# Side-chain substitutions in a minibinder against septicolysin

The target was septicolysin: MLHNGPMKLAEALIERADLQKRAAQLEERLVQNMQVQEGEVPAEDPRELLNELLTVSSALEVLLPRIHRANLSATLPSGQTLTDALTRRDLLDARLKALRRAATAAAERQTRYSNSELRMVAVIPPSELQKLADVMAKERRELEVQIQQANWQTDLPGSGA

The starting minibinder: MTEEEAAAEGEKVLAELDAEEYAEQVLKVLRSMAENNPERTTPELVRRYVEYYLDLKKGEIPQ

This is the structural model for those sequences.
């Protein structure tokens, strides 16, 4: 049900997520009903499931371009574009993942594959990697709040805008 | 809803979903949502948003 004012980007993102979940559920139900033993009928009609799935898919096709256009046009109060903020958040996530994997690898015991006369040593201390990760994690948390707030302040443009 | 009402509803939903670890971030957003969009902010929308936020944290959906 549409709100009387223009839909907010955040509302569209929530609706997109709901549609994606419904599409996945419909696809799973469709697959489960594609074959039956001769003489039986499926628990759910696969033609109806397929029609619903295609309807949900069409709704996504209408909604997603509007979300993309809103992402491109919106700004945060800092003046940063929403697109740049989303990119920054994604790259902070990638850096955090890499730093945490590196810290785990640096701390990993290698006795199973090591010569007992020579031990494995960390080239970069795990504590140094963890400090860098802590700084980036704080920035990522703060940026996420700013993005989510901007999503609630950004109007979704109309179709074909 | 007011900011206070939205934050209280958000705390309730986070407790129901055993997700209070996200309260700091979620409540900041919910307060801002209610401040800027009081008429559109309903208990249903607060719940949908909290559930959506948790799905994002699980890595199940991108923006």
């Amino acid at each position: 049900m549409l709100h009387n004012g223009p839909m907010k980007l955040a509302e569209a993102l929530i609706e997109r997520a709901d549609l994606q979940k419904r599409a996945a559920q419909l696809e799973e139900r469709l697959v489960q009903n594609m074959q039956v033993q001769e003489g039986e009928v499926p628990a759910e009609d696969p033609r109806e499931l397929l029609n619903e799935l295609l309807t949900v898919s069409s709704a996504l096709e209408v909604l997603l371009p509007r979300i993309h256009r809103a992402n491109l046009s919106a700004t945060l109060p800092s003046g940063q574009t929403l697109t740049d903020a989303l990119t920054r958040r994604d790259l902070l996530d990638a850096r955090l993942k890499a730093l945490r994997r590196a810290a785990t690898a640096a701390a990993e015991r290698q006795t199973r594959y090591s010569n007992s006369e020579l031990r494995m040593v960390a080239v970069i201390p795990p504590s140094e990697l963890q400090k860098l990760a802590d700084v980036m994690a704080k920035e990522r948390r703060e940026l996420e709040v700013q993005i989510q707030q901007a999503n609630w302040q950004t109007d979704l443009p109309g179709s074909g805008a | 809803m007011t900011e206070e009402e939205a934050a209280a509803e958000g705390e309730k939903v986070l407790a129901e979903l055993d997700a209070e670890e996200y309260a700091e971030q979620v409540l900041k957003v919910l307060r801002s949502m209610a401040e800027n969009n009081p008429e559109r902010t309903t208990p249903e929308l607060v719940r949908r948003y909290v559930e959506y936020y948790l799905d994002l944290k699980k890595g199940e959906i991108p923006q």

All structures and all shifts in binding described here came from computation, and none was checked by experiment.

## Y49F+Q63W

In the starting design, Tyr49 on binder helix 3 lay against the target's Ile14, Gln148 and Trp152 and hydrogen-bonded to Gln148. The binder's last residue, Gln63, touched target Leu13 and Leu86 and hydrogen-bonded to Asn71 and Asn151.

This variant ranked far lower, leaving the starting design as the running best. Phe49 kept Ile14 and Trp152 but lost Gln148, while Trp63 moved to target Arg16 and Arg89. The lost side-chain hydrogen bonds may explain the drop, though neither substitution was tested alone.

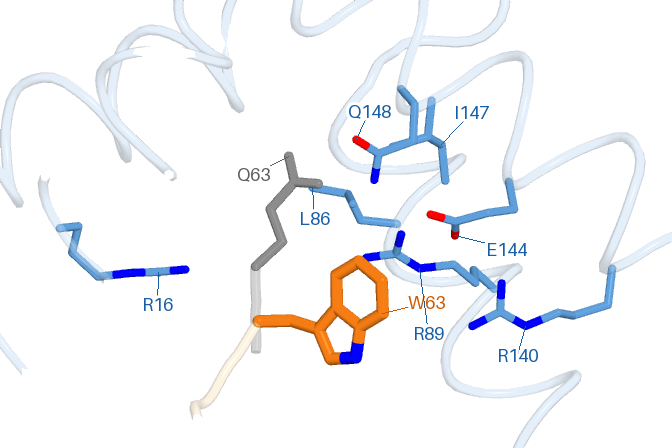
Q63W, with the old side chain in gray, the new one in orange and target residues, including Arg16, Leu86 and Arg89, in blue. Throughout, dashed lines are the polar contacts of just the one model drawn; the text follows the consensus of the predictions, so the two can differ.

## R40D

Arg40, in a binder loop, formed a salt bridge with target Glu11, touched Lys8, and hydrogen-bonded to His3 and the backbone of Pro6. The predicted effect of aspartate was strongly negative. Asp40 made no lasting contact, probably because it was too short to reach these partners and carried the same charge as Glu11.

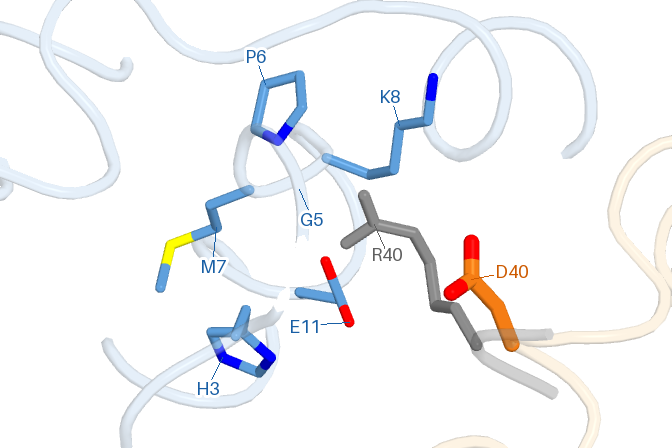
R40D beside target His3, Pro6, Lys8 and Glu11.

## M33L+R48N

Met33 on binder helix 2 rested on target Trp152. Arg48 on helix 3 touched target Ile14 and formed salt bridges with Glu15 and Asp18.

Together, the substitutions were predicted to diminish binding. Leu33 still reached Trp152, but Asn48 only grazed Ile14. The missing salt bridges are a plausible cause, although the leucine may have contributed.

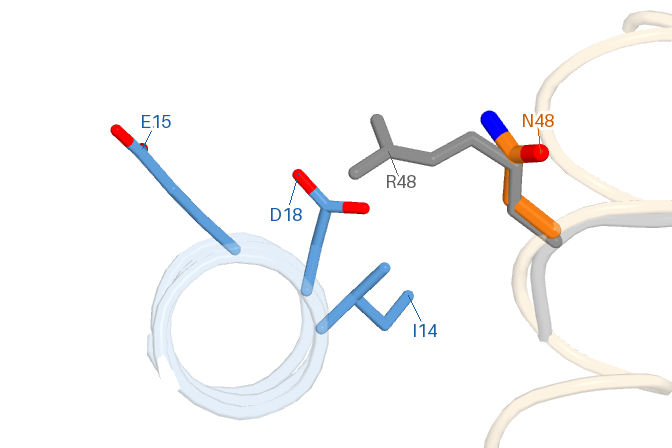
R48N with target Ile14, Glu15 and Asp18.

## V29W+N37Y

Val29 on binder helix 2 sat against target Val145 and Gln148, and the binder's loop residue Asn37 hydrogen-bonded to the backbone of target Trp152. The variant ranked far below the running best. No reliable complex emerged, so its contacts could not be read. Tryptophan may have been too bulky for the space that valine filled.

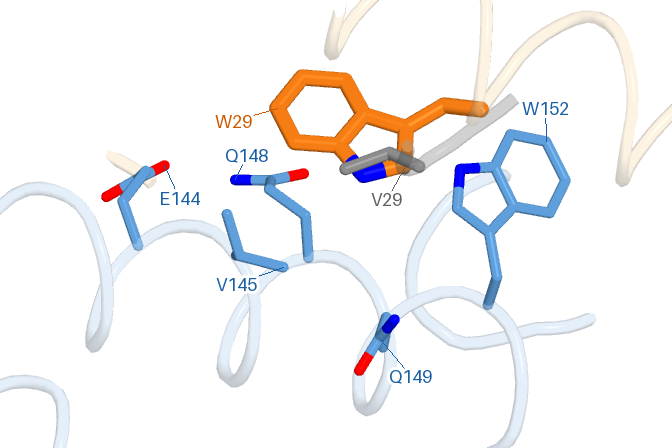
V29W near target Val145, Gln148 and Trp152.

## R48N+Y49I

These neighbors on binder helix 3 shared target Ile14, with Arg48 also pairing with Glu15 and Asp18, and Tyr49 reaching Gln148 and Trp152. Replacing both was predicted to diminish binding sharply, and the binder could not be placed with confidence. Giving up a positive charge and an aromatic ring together probably took too much from this helix.

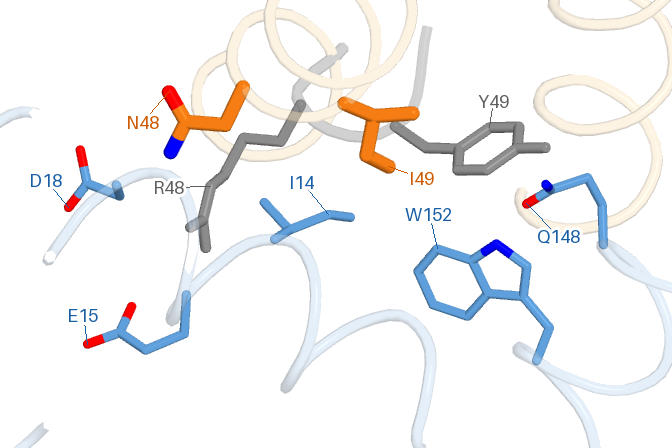
R48N and Y49I among target Ile14, Glu15, Asp18, Gln148 and Trp152.

## R40I+Y52I

Binder Arg40 tied its loop to target His3, Pro6 and Glu11, while Tyr52 on helix 3 covered target Leu13, Ile14 and Ala17. The predicted effect was large and negative, with no dependable binding geometry. Isoleucine offers neither arginine's polar groups nor tyrosine's broad face, so either substitution could have been responsible.

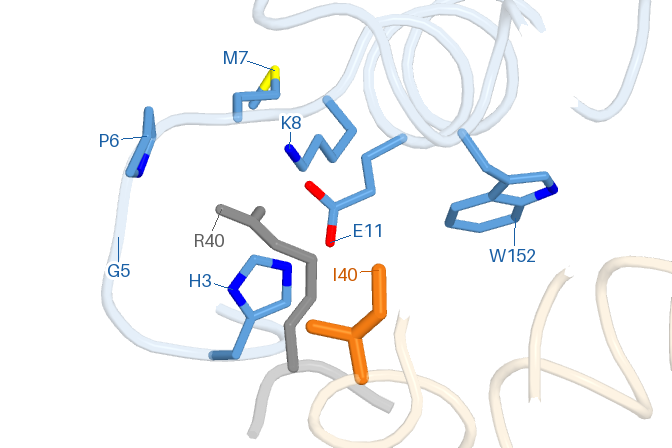
R40I with target His3, Pro6, Glu11 and Trp152.

## A7V+Y53F

Ala7 on binder helix 1 had no regular contact with the target, and Tyr53 on helix 3 only brushed target Glu144. This variant ranked higher and became the running best, so both substitutions were carried forward.

Val7 still made no stable contact, and Phe53 met Glu144 just as lightly. Elsewhere, binder Asn36 gained contact with target Gln153, and binder Arg40 no longer leaned on target Lys8. These small shifts did not explain the gain or show which substitution produced it.

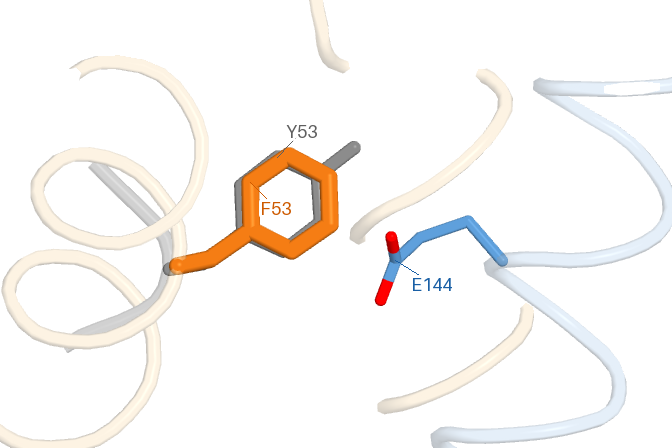
Y53F next to target Glu144.

## V29R+L56P

Binder Val29 nestled against target Val145 and Gln148, whereas Leu56 on helix 3 only skimmed target Glu144 and Gln148. The pair ranked much lower than the new running best and gave no trustworthy model of the complex. Arginine might have crowded the valine site, and proline, which lacks a backbone NH, might have disturbed the helix.

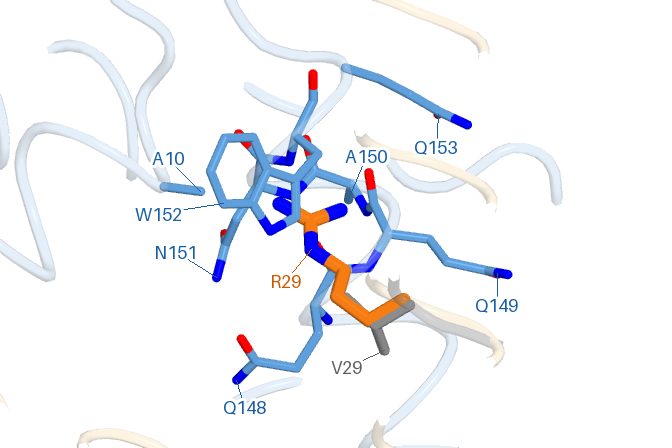
V29R, overlaid on the earlier design's pose, near target Gln148, Gln149 and Trp152.

## F53R

Phe53 on binder helix 3 had only marginal contact with target Glu144. Arginine here was predicted to diminish binding, even though it formed a salt bridge with Glu144 and reached target Gln148.

The local contacts did not account for the result. One possibility is that an exposed salt bridge repaid too little of the cost of ordering and desolvating a flexible, charged side chain.

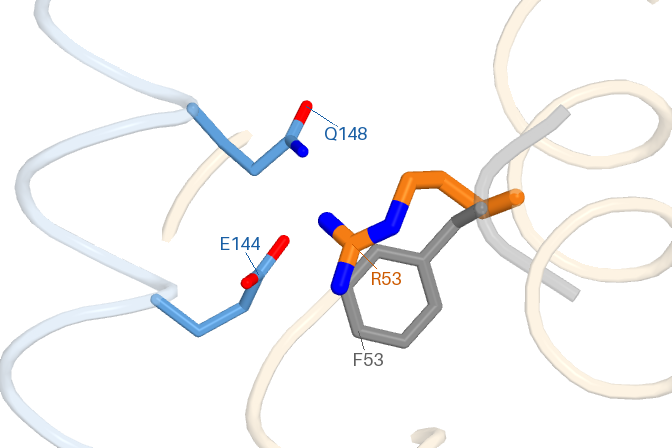
F53R with target Glu144 and Gln148.

## P62K

Pro62, in the binder's tail, hydrogen-bonded through its backbone to target Arg16. The predicted effect of lysine was positive, and P62K joined the running best. Lys62 preserved the backbone bond and added a salt bridge to target Asp90. The benefit plausibly came from reaching a new acidic partner without giving up the existing interaction.

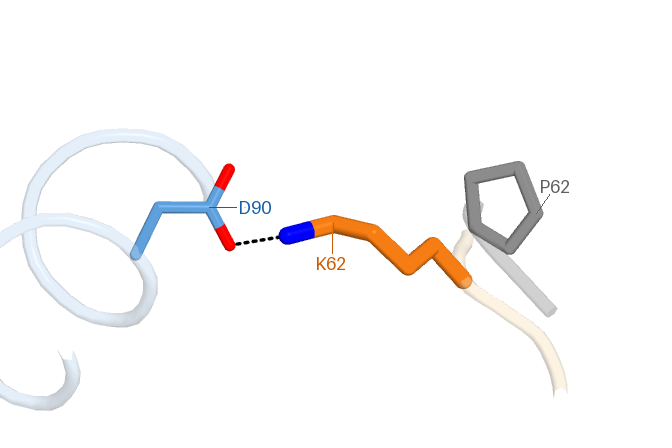
P62K and target Asp90.

## Y52E+F53I

On binder helix 3, Tyr52 covered target Leu13, Ile14 and Ala17, and Phe53 now rested against target Glu144. The variant ranked far lower, and its position on the target was uncertain. A carboxylate would be expected to suit the nonpolar patch under Tyr52 poorly, although the loss of the neighboring ring may also have mattered.

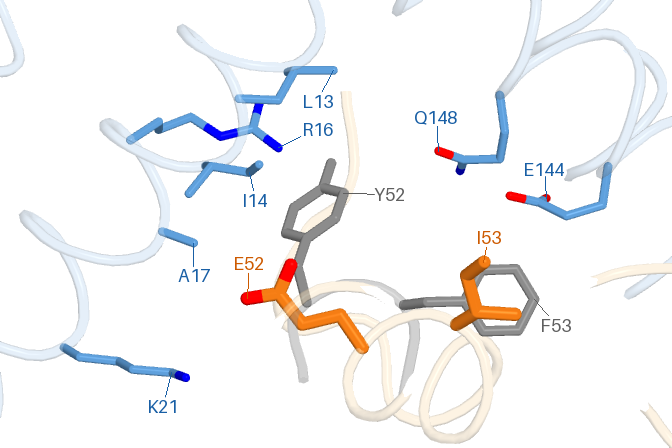
Y52E and F53I with target Leu13, Ile14, Ala17 and Glu144.

## E39Y

Glu39 sat in a binder loop with no persistent target partner. Tyrosine left predicted binding essentially unchanged and was not kept. Tyr39 found no partner either, though binder Ser32 gained a hydrogen bond to target Gln153. Despite lying next to binder Arg40, this position seemed to contribute little.

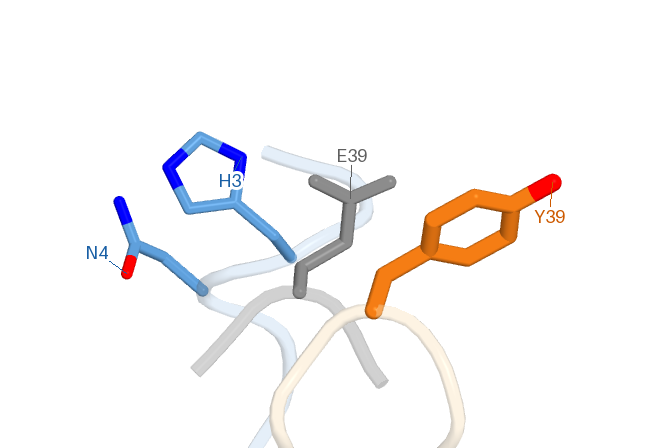
E39Y near target His3 and Asn4.

## Y52R

This substitution changed only binder Tyr52, the ring over target Leu13, Ile14 and Ala17. It was predicted to diminish binding greatly.

Arg52 touched the same patch and hydrogen-bonded to target Gln148, but brought its positive charge close to target Arg16. Binder Tyr49 also lost its bond to Gln148 and its contact with target Trp152. Repulsion and the disturbance of that neighbor likely outweighed the new bond.

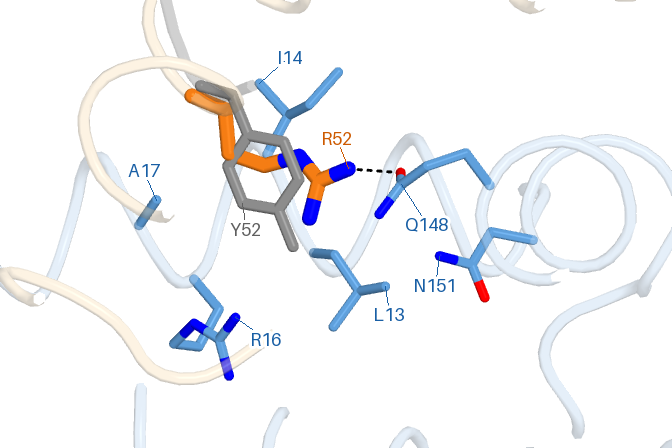
Y52R among target Leu13, Ile14, Arg16, Ala17 and Gln148.

## K28T+Y49L

Lys28 on binder helix 2 leaned on target Val145. Binder Tyr49 spanned target Ile14 and Trp152 while hydrogen-bonding to Gln148. The predicted effect was strongly negative.

Thr28 hardly reached Val145, and Leu49 retained only Ile14. Binder Gln25 and Val29 also came away from Val145, suggesting that the shorter side chains loosened the fit beyond their own sites.

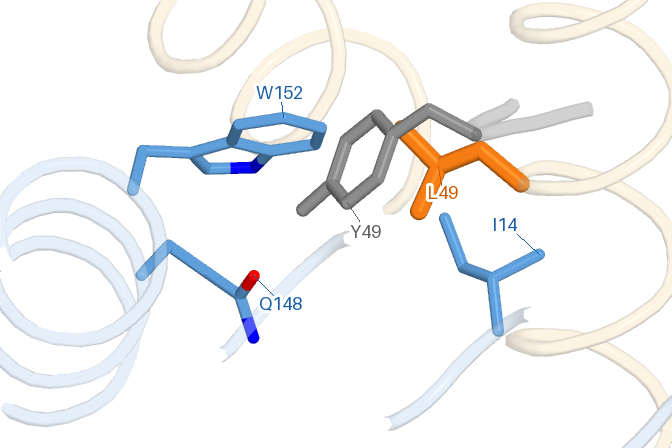
Y49L with target Ile14, Gln148 and Trp152.

## Y49T

Here binder Tyr49, the partner of target Ile14, Gln148 and Trp152, was replaced on its own. The variant ranked far lower. Thr49 held only Ile14, and binder Val29 and Ile61 lost touch with target Val145 and Ala17, respectively. A hydroxyl on a short side chain apparently could not stand in for a ring long enough to bridge two target helices.

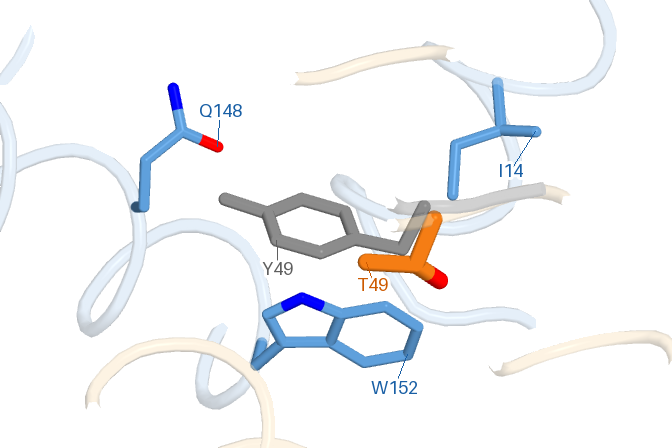
Y49T beside target Ile14, Gln148 and Trp152.

## M33A

Met33 on binder helix 2 lay against target Trp152. Trimming it to alanine had a negative predicted effect. Ala33 still touched Trp152, but a methyl group presumably covered less of the indole than the long, flexible methionine had. Farther away, binder Ile61 lost contact with target Ala17.

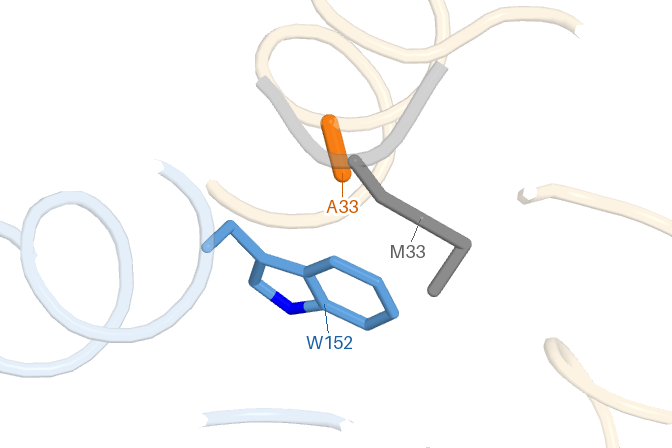
M33A next to target Trp152.

## M33Y+Y52I

Binder Met33 and Tyr52 both met nonpolar target surfaces, the first at Trp152 and the second at Leu13, Ile14 and Ala17. This combination ranked far below the running best, and no convincing bound arrangement was found. Both variants containing Y52I had now fared this way, hinting that a branched side chain could not replace the ring, but each carried another substitution.

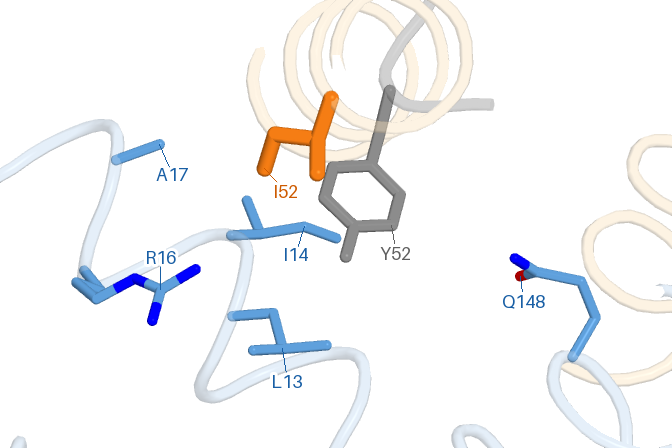
Y52I with target Leu13, Ile14 and Ala17.

## S32T+K57Q

Ser32 on binder helix 2 touched target Gln149, and Lys57 on helix 3 sat near the like charge of target Arg140. The pair was predicted to boost binding, and both substitutions entered the running best.

Thr32 hydrogen-bonded to Gln149 and also contacted target Gln153. Gln57 hydrogen-bonded to Arg140 and lay against target Glu144. A closer polar fit, relief of repulsion, or both could explain the gain.

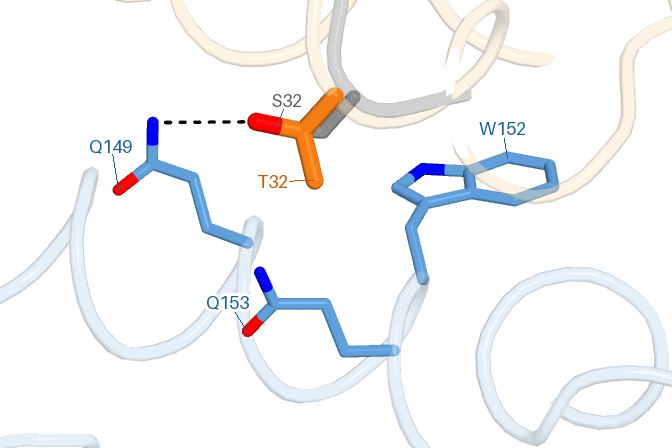
S32T among target Gln149, Trp152 and Gln153.

## F53V+Q63P

Binder Phe53 by now contacted target Glu144 and Gln148, while the terminal Gln63 touched target Leu13 and Leu86 and hydrogen-bonded to Asn151. The variant ranked lower and was not retained.

Val53 had no consistent partner, and Pro63 only grazed target Arg16 and Arg89. Binder Gln57 also lost its bond to target Arg140. Reduced reach at either site may have been the cause.

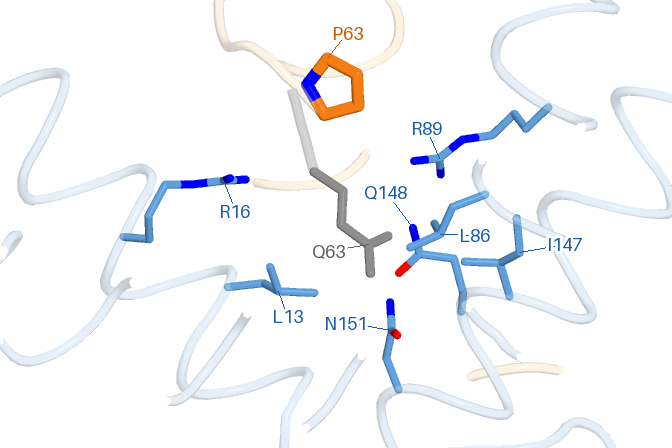
Q63P with target Leu13, Arg16, Leu86, Arg89 and Asn151.

## A7V+S32T+Y53F+K57Q+P62K

The overall best design carried these five substitutions and ranked far higher than the start, with a confidently predicted interface.

Its sequence: MTEEEAVAEGEKVLAELDAEEYAEQVLKVLRTMAENNPERTTPELVRRYVEYFLDLQKGEIKQ

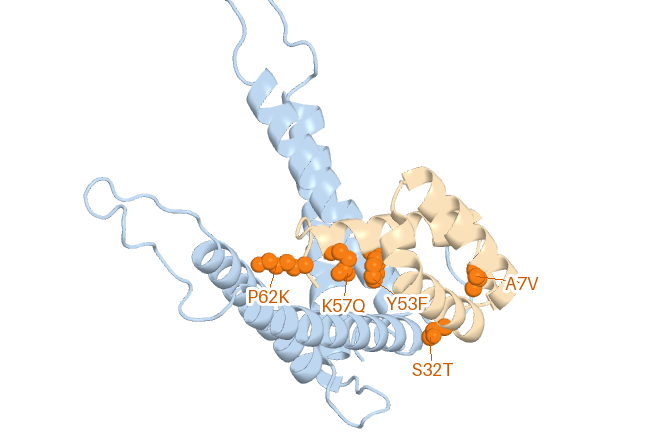
The final complex, with the target in pale blue, the binder in pale orange and side chains that differ from the start as orange spheres.

## What the predictions favored against septicolysin

At the center of the interface, the predictions favored aromatic residues on binder helix 3. Tyr49 bridged target Ile14 and Trp152 and hydrogen-bonded to Gln148, while Tyr52 covered target Leu13, Ile14 and Ala17. Every variant that replaced either tyrosine ranked far lower. Beside them, phenylalanine suited position 53 better than arginine. On binder helix 2, the favored designs kept a compact Val29 against target Val145 and a long, nonpolar Met33 against target Trp152.

Around that center, the predictions favored matched charges and hydrogen bonds. Binder Arg40 paired with target Glu11, and binder Arg48 with target Glu15 and Asp18. Lysine was preferred to proline at binder position 62, although its salt bridge to target Asp90 did not persist in the final model. Binder Thr32 and Gln57, favored as a pair, supplied neutral partners for target Gln149 and Arg140, and binder Gln63 did the same for target Asn151.

The predictions argued against shrinking the central side chains, removing the arginines that met the target's acidic residues, or putting a charge at binder position 52. Bulky residues at binder position 29 also looked unfavorable, though they were only tried alongside other substitutions. A new salt bridge or hydrogen bond was not by itself enough to raise predicted binding.